# Nanobody design against a stress responsive A/B barrel domain

A helical valine, touched from several directions by the nanobody's CDR2, is the landmark of this site on a stress responsive A/B barrel domain protein from Bacillota. The sequence used here may be one domain of a larger protein. All structures and binding outcomes are computed predictions, and none has been tested by experiment.

Target sequence: MFKLKATEGMSEYDNAAEAKKRFDDVIANVKELKKGELVINSKDADQSNYTISLICDFDDIDGLNAYQVHPAHVNFAKFLGTVKTDRACIDYEFNV

Starting nanobody (VHH): EVQLVESGGGLVQAGGSLRLSCVASGISISLLIIAWYRQPPGNERDWVATIGRNGIIYADSVKGRFTVSRDNAKNTLYLQMNSLEPEDTATYYCWDLDRDIWGQGTLVTVSS

Folding the sequences together gives this model.
Amino acid sequence: MFKLKATEGMSEYDNAAEAKKRFDDVIANVKELKKGELVINSKDADQSNYTISLICDFDDIDGLNAYQVHPAHVNFAKFLGTVKTDRACIDYEFNV
Amino acid sequence: EVQLVESGGGLVQAGGSLRLSCVASGISISLLIIAWYRQPPGNERDWVATIGRNGIIYADSVKGRFTVSRDNAKNTLYLQMNSLEPEDTATYYCWDLDRDIWGQGTLVTVSS
């Protein structure tokens, strides 16, 4: 989950929409990312909430580690660095 | 607070070698996902390599010539650069991916 900010010419939600477009490229290029979604906090919800959340599924920790260093993810994370103000993350295991 | 400081840049002849250092403070280097970037004069920052918890990936332009390594005892990341070419001339930065923290950079100049 990330809290985003407004930047020059771009609202908080403009930056969320841009992040979503960029994450579609990550989904397309990172095979280890088995299921990926970027969701945006509703404009009708509490605006103090995080702006976006990423929901990502991997087969195992090796897949997660491969995703983390993948050039597509690194490039996406560099963009997020320019527009984020806070980050929270949990990684958990589950049986399917 | 996490800080990154690059060092080891300088002037080197084509075909030569140089080792850069990225010293972390405020957190253990073993916990970080770190990328090396370089900025050629008058150009944007280009990705060089990324090291994670158990993986390293290089840009095609440096693969086989550059090696990233980690010394946890010194809290330091190294970039070993071999077979240097004039096109490798740039300011080299280390970057903490999760925290969006950049070092100040170290200049590498490769003369022909």
């Amino acid at each position: 989950m990330f809290k985003l900010k407004a930047t020059e010419g771009m609202s908080e939600y403009d930056n969320a929409a841009e992040a979503k477009k960029r994450f579609d490229d990550v989904i397309a290029n990172v095979k280890e990312l088995k299921k990926g979604e970027l969701v945006i906090n509703s404009k009708d919800a509490d605006q103090s909430n995080y702006t976006i959340s990423l929901i990502c599924d991997f087969d195992d920790i090796d897949g997660l580690n491969a995703y983390q260093v993948h050039p597509a993810h690194v490039n996406f994370a560099k963009f997020l660095g320019t527009v984020k103000t806070d980050r929270a993350c949990i990684d958990y295991e589950f049986n399917v | 607070e996490v800080q990154l400081v690059e060092s080891g840049g300088g002037l080197v002849q084509a075909g030569g070698s140089l080792r850069l250092s990225c010293v972390a403070s405020g957190i253990s280097i073993s916990l970080l996902i770190i990328a090396w970037y370089r900025q050629p004069p008058g150009n944007e920052r280009d990705w060089v390599a990324t090291i994670g918890r158990n993986g390293i990936i290089y840009a095609d332009s440096v693969k086989g010539r550059f090696t990233v390594s980690r010394d946890n005892a010194k809290n330091t990341l190294y970039l070993q650069m071999n077979s240097l070419e004039p096109e490798d001339t740039a300011t080299y930065y280390c970057w903490d991916l999760d925290r969006d923290i950049w070092g100040q950079g170290t200049l590498v100049t490769v003369s022909s």

Residues are numbered sequentially along each chain, not by an antibody scheme. The landmark is the target's Val69, part of a mostly helical surface running from Asp62 to Gly81, with Lys84 in a loop and Arg87 on a strand beyond it.

In the starting model, the binder's CDR1 places Ile33 against target Gln68. In CDR2, Thr50 and Ile57 rest on Val69, while Arg53 hydrogen-bonds to Asn65 and Gln68. CDR3 covers the target from His73 to Arg87, and framework aromatics lie against Pro71 and Lys78. Each variant is built on the template, meaning the best design so far, and compared with it.

## 1. D100S

The D100S change is predicted to help binding. Binder position 100, in CDR3, lies against target Gly81 both as aspartate and as serine. Elsewhere, the binder's Arg53 loses its hydrogen bond to target Gln68.

These contacts do not explain the gain. Glycine offers no charge to pair with, so a small neutral side chain may simply cost less to bring close than a carboxylate. Ser100 enters the template.

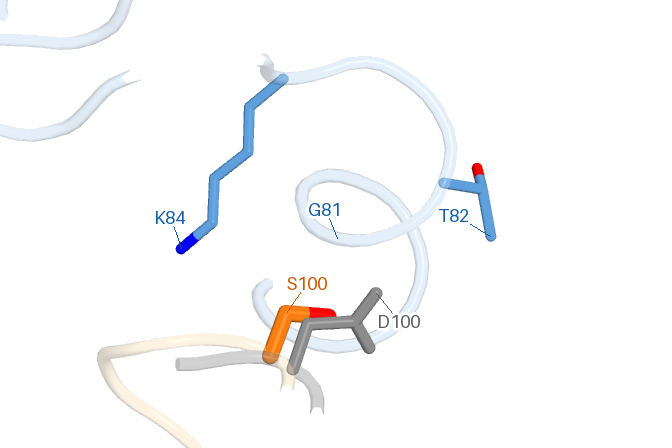
D100S near target Gly81, Thr82 and Lys84, with the old side chain in gray, the new one in orange and target residues in blue. In every panel, a dashed line is a polar contact in that particular model; the text counts only contacts that most of the models share.

## 2. G52L

The complex formed with the G52L binder is likely far looser than with the template. Gly52, in CDR2, only grazes target Val69, and with leucine there the model finds no reliable binding arrangement.

A hydrophobic group beside a valine sounds attractive, but the target's polar Asn65 and Gln68 are also close. Leucine may fill this space without satisfying either of them. The edit is dropped.

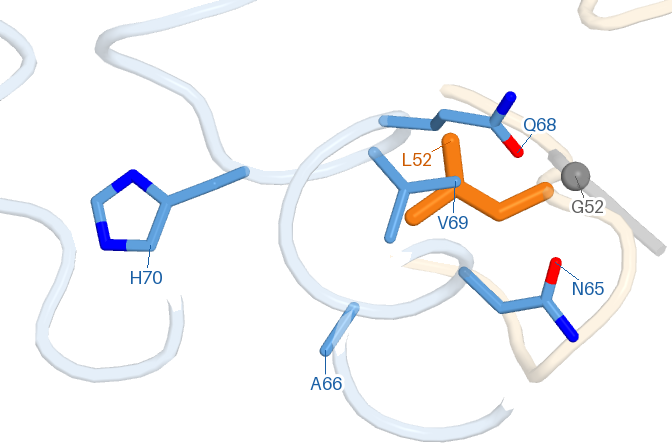
G52L, laid onto the earlier design's pose, near target Asn65, Gln68 and Val69.

## 3. R53K

R53K is worth a look because it leaves predicted binding about where it was. In the current template, Arg53 of CDR2 only brushes target Asn65, and lysine makes no consistent contact with the target. The charge is preserved and there is little interaction to lose, which may explain the indifference. The template keeps arginine.

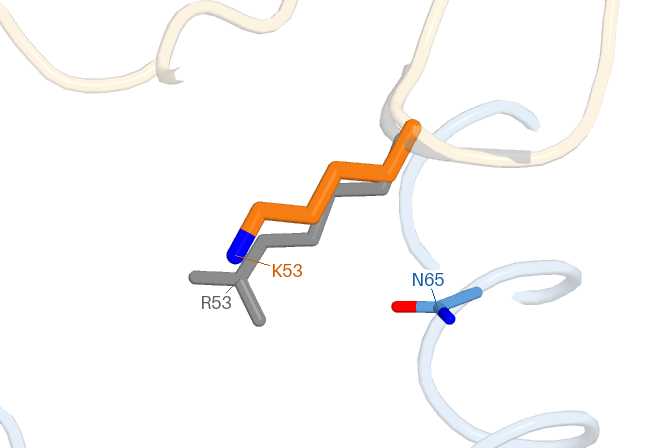
R53K beside target Asn65.

## 4. G52N

The model estimates that G52N boosts binding. Where the binder's glycine merely skimmed target Val69, asparagine packs against it and hydrogen-bonds to both Gln68 and the backbone of Asn65. The nearby binder residue Asn54 also settles against Asn65.

Asparagine and leucine are similar in size, so their opposite outcomes point to chemistry more than bulk. An amide can donate and accept hydrogen bonds, which appears to suit this partly polar patch. Asn52 joins Ser100 in the template.

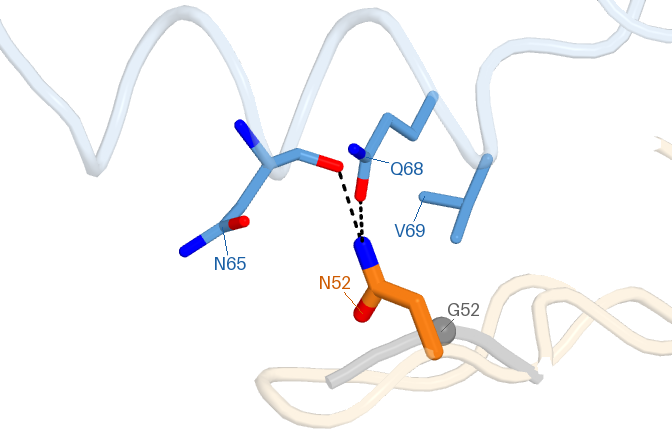
G52N with target Asn65, Gln68 and Val69.

## 5. I33F and I57G

With I33F and I57G together, the nanobody is predicted to be a far looser binder than the template. Ile33 in CDR1 normally rests on target Gln68, and Ile57 in CDR2 covers Val69 and Pro71. The variant has no dependable docked structure.

The phenyl ring could crowd Gln68, and the glycine removes a hydrophobic side chain, but this variant cannot separate the two effects. Neither edit is kept.

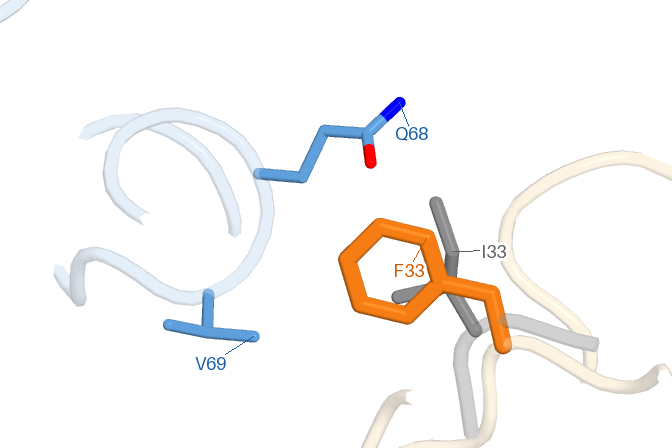
I33F near target Gln68 and Val69.

## 6. G55A

The G55A change is predicted to be neutral for binding. This CDR2 position sits at the fringe of target Val69 as either glycine or alanine. There seems to be room for a methyl group, though it finds nothing substantial to pack against. The template stays as it is.

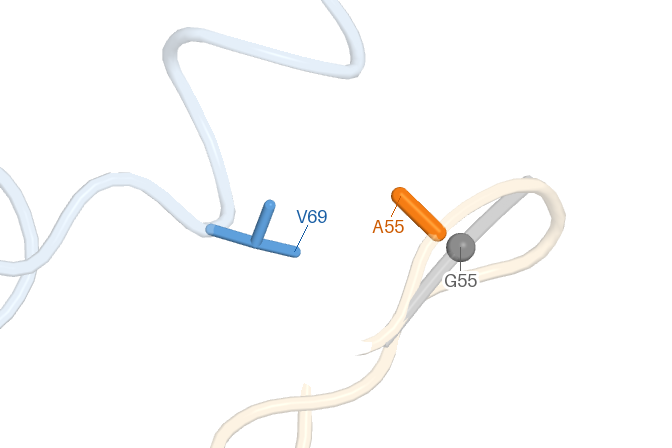
G55A beside target Val69.

## 7. T50F and S100N

The complex bearing T50F and S100N is likely much looser than the template's. The binder's Thr50 had nestled against target Val69 and Val74, and Ser100 against Gly81. After the edits, the model cannot place the nanobody with confidence.

Both side chains grow. A phenyl ring in a space fitted to threonine is a plausible source of crowding, but neither edit is tested alone, so the cause stays open. Both are discarded.

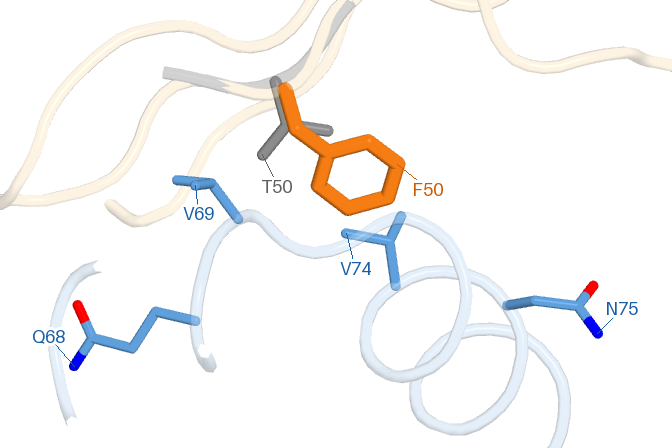
T50F, laid onto the earlier design's pose, near target Gln68, Val69, Val74 and Asn75.

## 8. I57N

I57N deserves a look because it impairs predicted binding. The binder's isoleucine spans target Val69 and Pro71, whereas asparagine keeps Val69 and loses the proline. Both target side chains are nonpolar and offer an amide no hydrogen-bonding partner, so the residue that suits position 52 seems a poor match here. Ile57 stays.

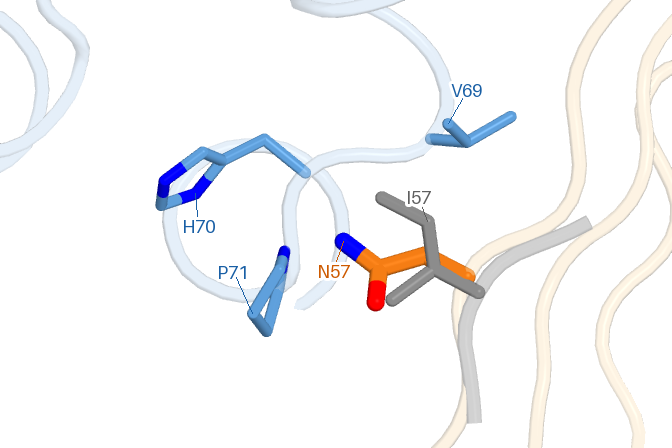
I57N with target Val69, His70 and Pro71.

## 9. I51P

The model estimates that I51P sharply diminishes binding. Ile51, in CDR2, has only a glancing contact with target Val69, yet the proline variant yields no trustworthy pose.

So slight a contact cannot account for the loss. Proline restricts the backbone and lacks an amide hydrogen, so it may distort the segment that presents the binder's Thr50 and Asn52. The edit is rejected.

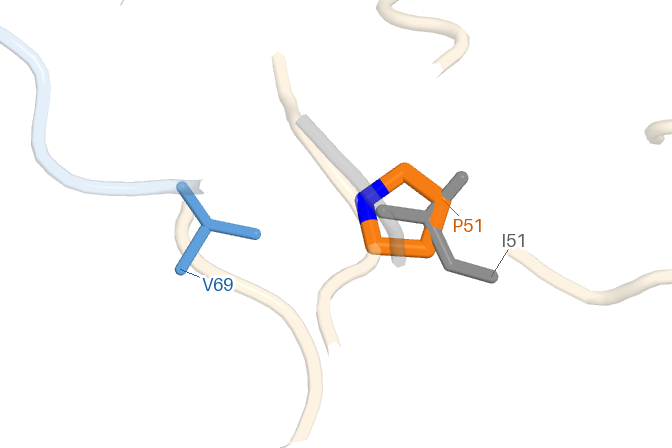
I51P, laid onto the earlier design's pose, near target Val69.

## 10. I57F

Under I57F, the nanobody is expected to bind far more loosely than the template. The fit of binder Ile57 over target Val69 and Pro71 gives way to a complex with no well-defined arrangement. Phenylalanine is hydrophobic too, so that property alone is apparently not enough, and the flat, larger ring may not fit where a branched aliphatic chain does. Isoleucine is retained.

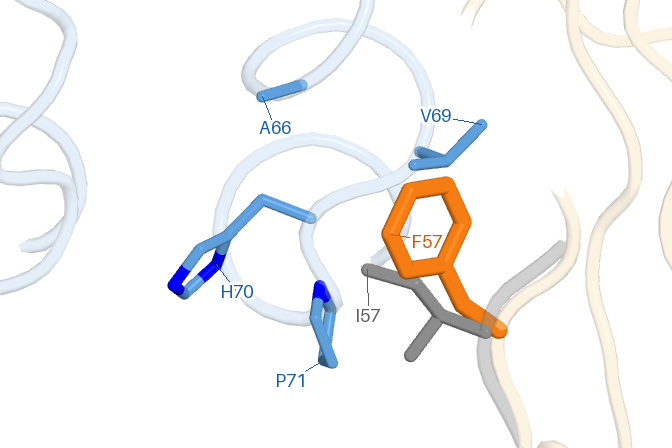
I57F, laid onto the earlier design's pose, near target Val69, His70 and Pro71.

## 11. L97I

The L97I change is predicted to hurt binding. Leu97, in CDR3, lies across target His73, Val74 and Ala77, but isoleucine holds on to Val74 alone. The two residues are isomers, which makes shape the likely cause: isoleucine branches closer to the backbone and seems unable to spread over the same stretch of helix. The template keeps leucine.

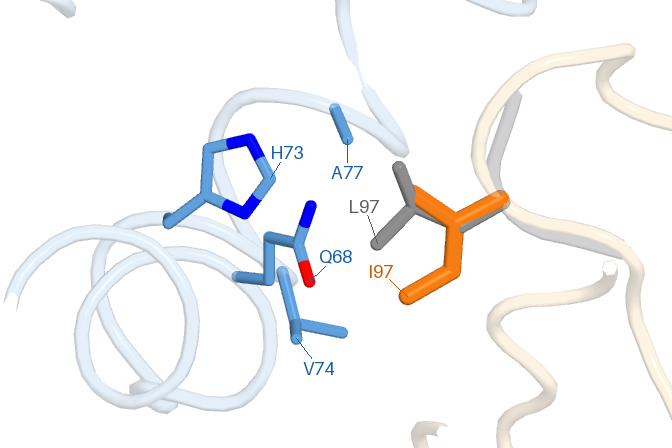
L97I with target His73, Val74 and Ala77.

## 12. I57G

The complex with I57G alone is likely looser than with the template. Glycine gives up the binder's packing on target Pro71 and scarcely reaches Val69. Binder Asn54 also leaves Asn65, and a new contact between framework Trp47 and target Val74 does not make up the difference.

Together with the asparagine and phenylalanine results, this suggests that position 57 needs a medium-sized nonpolar side chain. The loss is milder than in variant 5, implying that I33F added to the damage there. The template is unchanged.

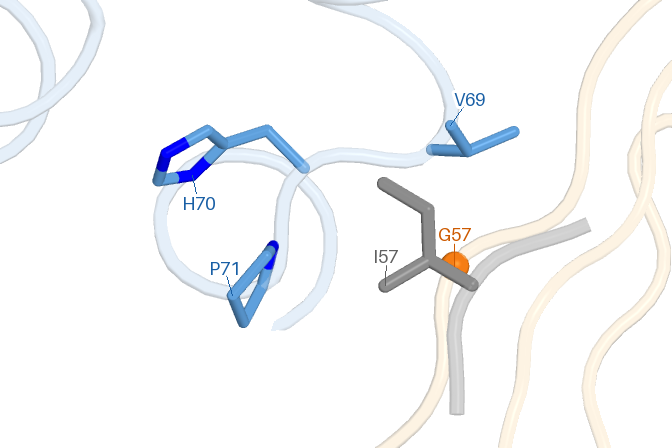
I57G with target Val69, His70 and Pro71.

## 13. I33N and N52G

The pairing of I33N and N52G merits a look because it greatly impairs predicted binding. The binder's Asn33 only skims target Gln68 and Val69, where isoleucine had packed on Gln68. Returning position 52 to glycine removes the hydrogen bonds to Gln68 and the Asn65 backbone, leaving a faint touch on Val69.

CDR3 loosens as well: Leu97 loses target His73, and Asp98 loses its packing and salt bridge with Arg87. Variant 4 suggests that removing Asn52 explains part of the decline, but the share due to I33N is unknown. Neither edit is carried forward.

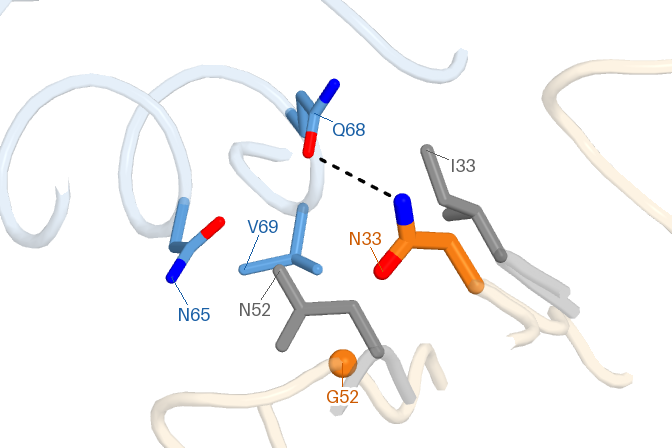
N52G and I33N with target Asn65, Gln68 and Val69.

## 14. D98Q

The model estimates that D98Q makes little difference to binding. Asp98, in CDR3, has a backbone hydrogen bond with target Lys84, packs against Arg87 and forms a salt bridge with it. Glutamine preserves the hydrogen bond and the packing without the salt bridge, so the charge pair appears dispensable. Aspartate remains in the template.

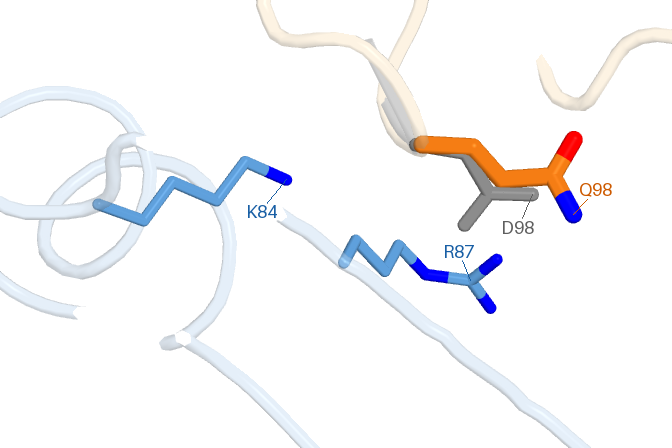
D98Q with target Lys84 and Arg87.

## 15. R53K

R53K, now tried with Asn52 in place, gives a binder predicted to be about as tight as the template. The binder's arginine brushes target Ile61 and Asn65, and lysine brushes only Asn65. As in variant 3, the position looks too peripheral for this swap to matter, and Arg53 stays.

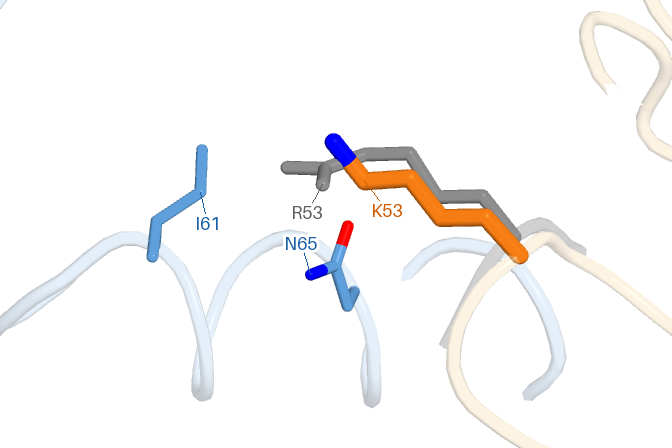
R53K near target Ile61 and Asn65.

## 16. G55A and D98N

The combined G55A and D98N change is predicted to help binding. The binder's Ala55, like the glycine before it, only grazes target Val69. Asn98 keeps the backbone hydrogen bond with Lys84 and the packing on Arg87, and replaces the salt bridge with a hydrogen bond to that arginine.

Asparagine has aspartate's reach without its charge, and it makes a bond that the longer glutamine did not. G55A alone was neutral, which hints at a role for Asn98, but D98N is never tested by itself and the edits may act together. Both are kept.

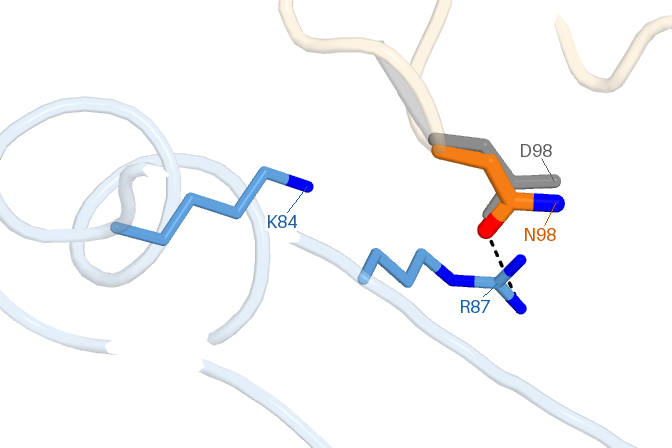
D98N with target Lys84 and Arg87.

## The resulting design

Variant 16 is the best design overall, carrying G52N, G55A, D98N and D100S. Its interface is modelled with confidence, and it is predicted to bind far better than the starting nanobody.

Final sequence: EVQLVESGGGLVQAGGSLRLSCVASGISISLLIIAWYRQPPGNERDWVATINRNAIIYADSVKGRFTVSRDNAKNTLYLQMNSLEPEDTATYYCWDLNRSIWGQGTLVTVSS

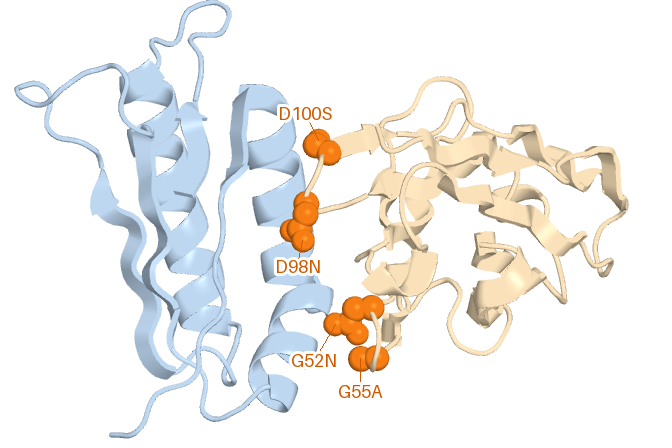
The whole final complex, with the target in pale blue, the binder in pale orange and side chains that differ from the start as orange spheres.

## What this target wants from a binder

The predictions favor closely fitted aliphatic side chains over the target's helical surface: Ile57 on Val69 and Pro71, and Leu97 across His73, Val74 and Ala77. Beside that nonpolar patch they favor an amide, Asn52, bonding to Gln68 and the Asn65 backbone.

At the other end of the site, the preferred design has a small neutral Ser100 against target Gly81 and a polar Asn98 engaging Lys84 and Arg87, with no apparent need for a salt bridge. Binder positions 53 and 55 tolerate the conservative swaps tried.

The binder's Ile33 and Thr50 are best left in place, although they were only changed alongside other edits. Its Tyr37, Trp47, Trp95 and Trp102 supply aromatic packing on target Pro71, Val74, Ala77 and Lys78, and were never varied.

The predictions argue against leucine at binder position 52, proline at 51, isoleucine at 97, and glycine, asparagine or phenylalanine at 57. None of the variants that put a new aromatic ring near Gln68 and Val69 keeps a reliable pose, so added bulk there is best avoided.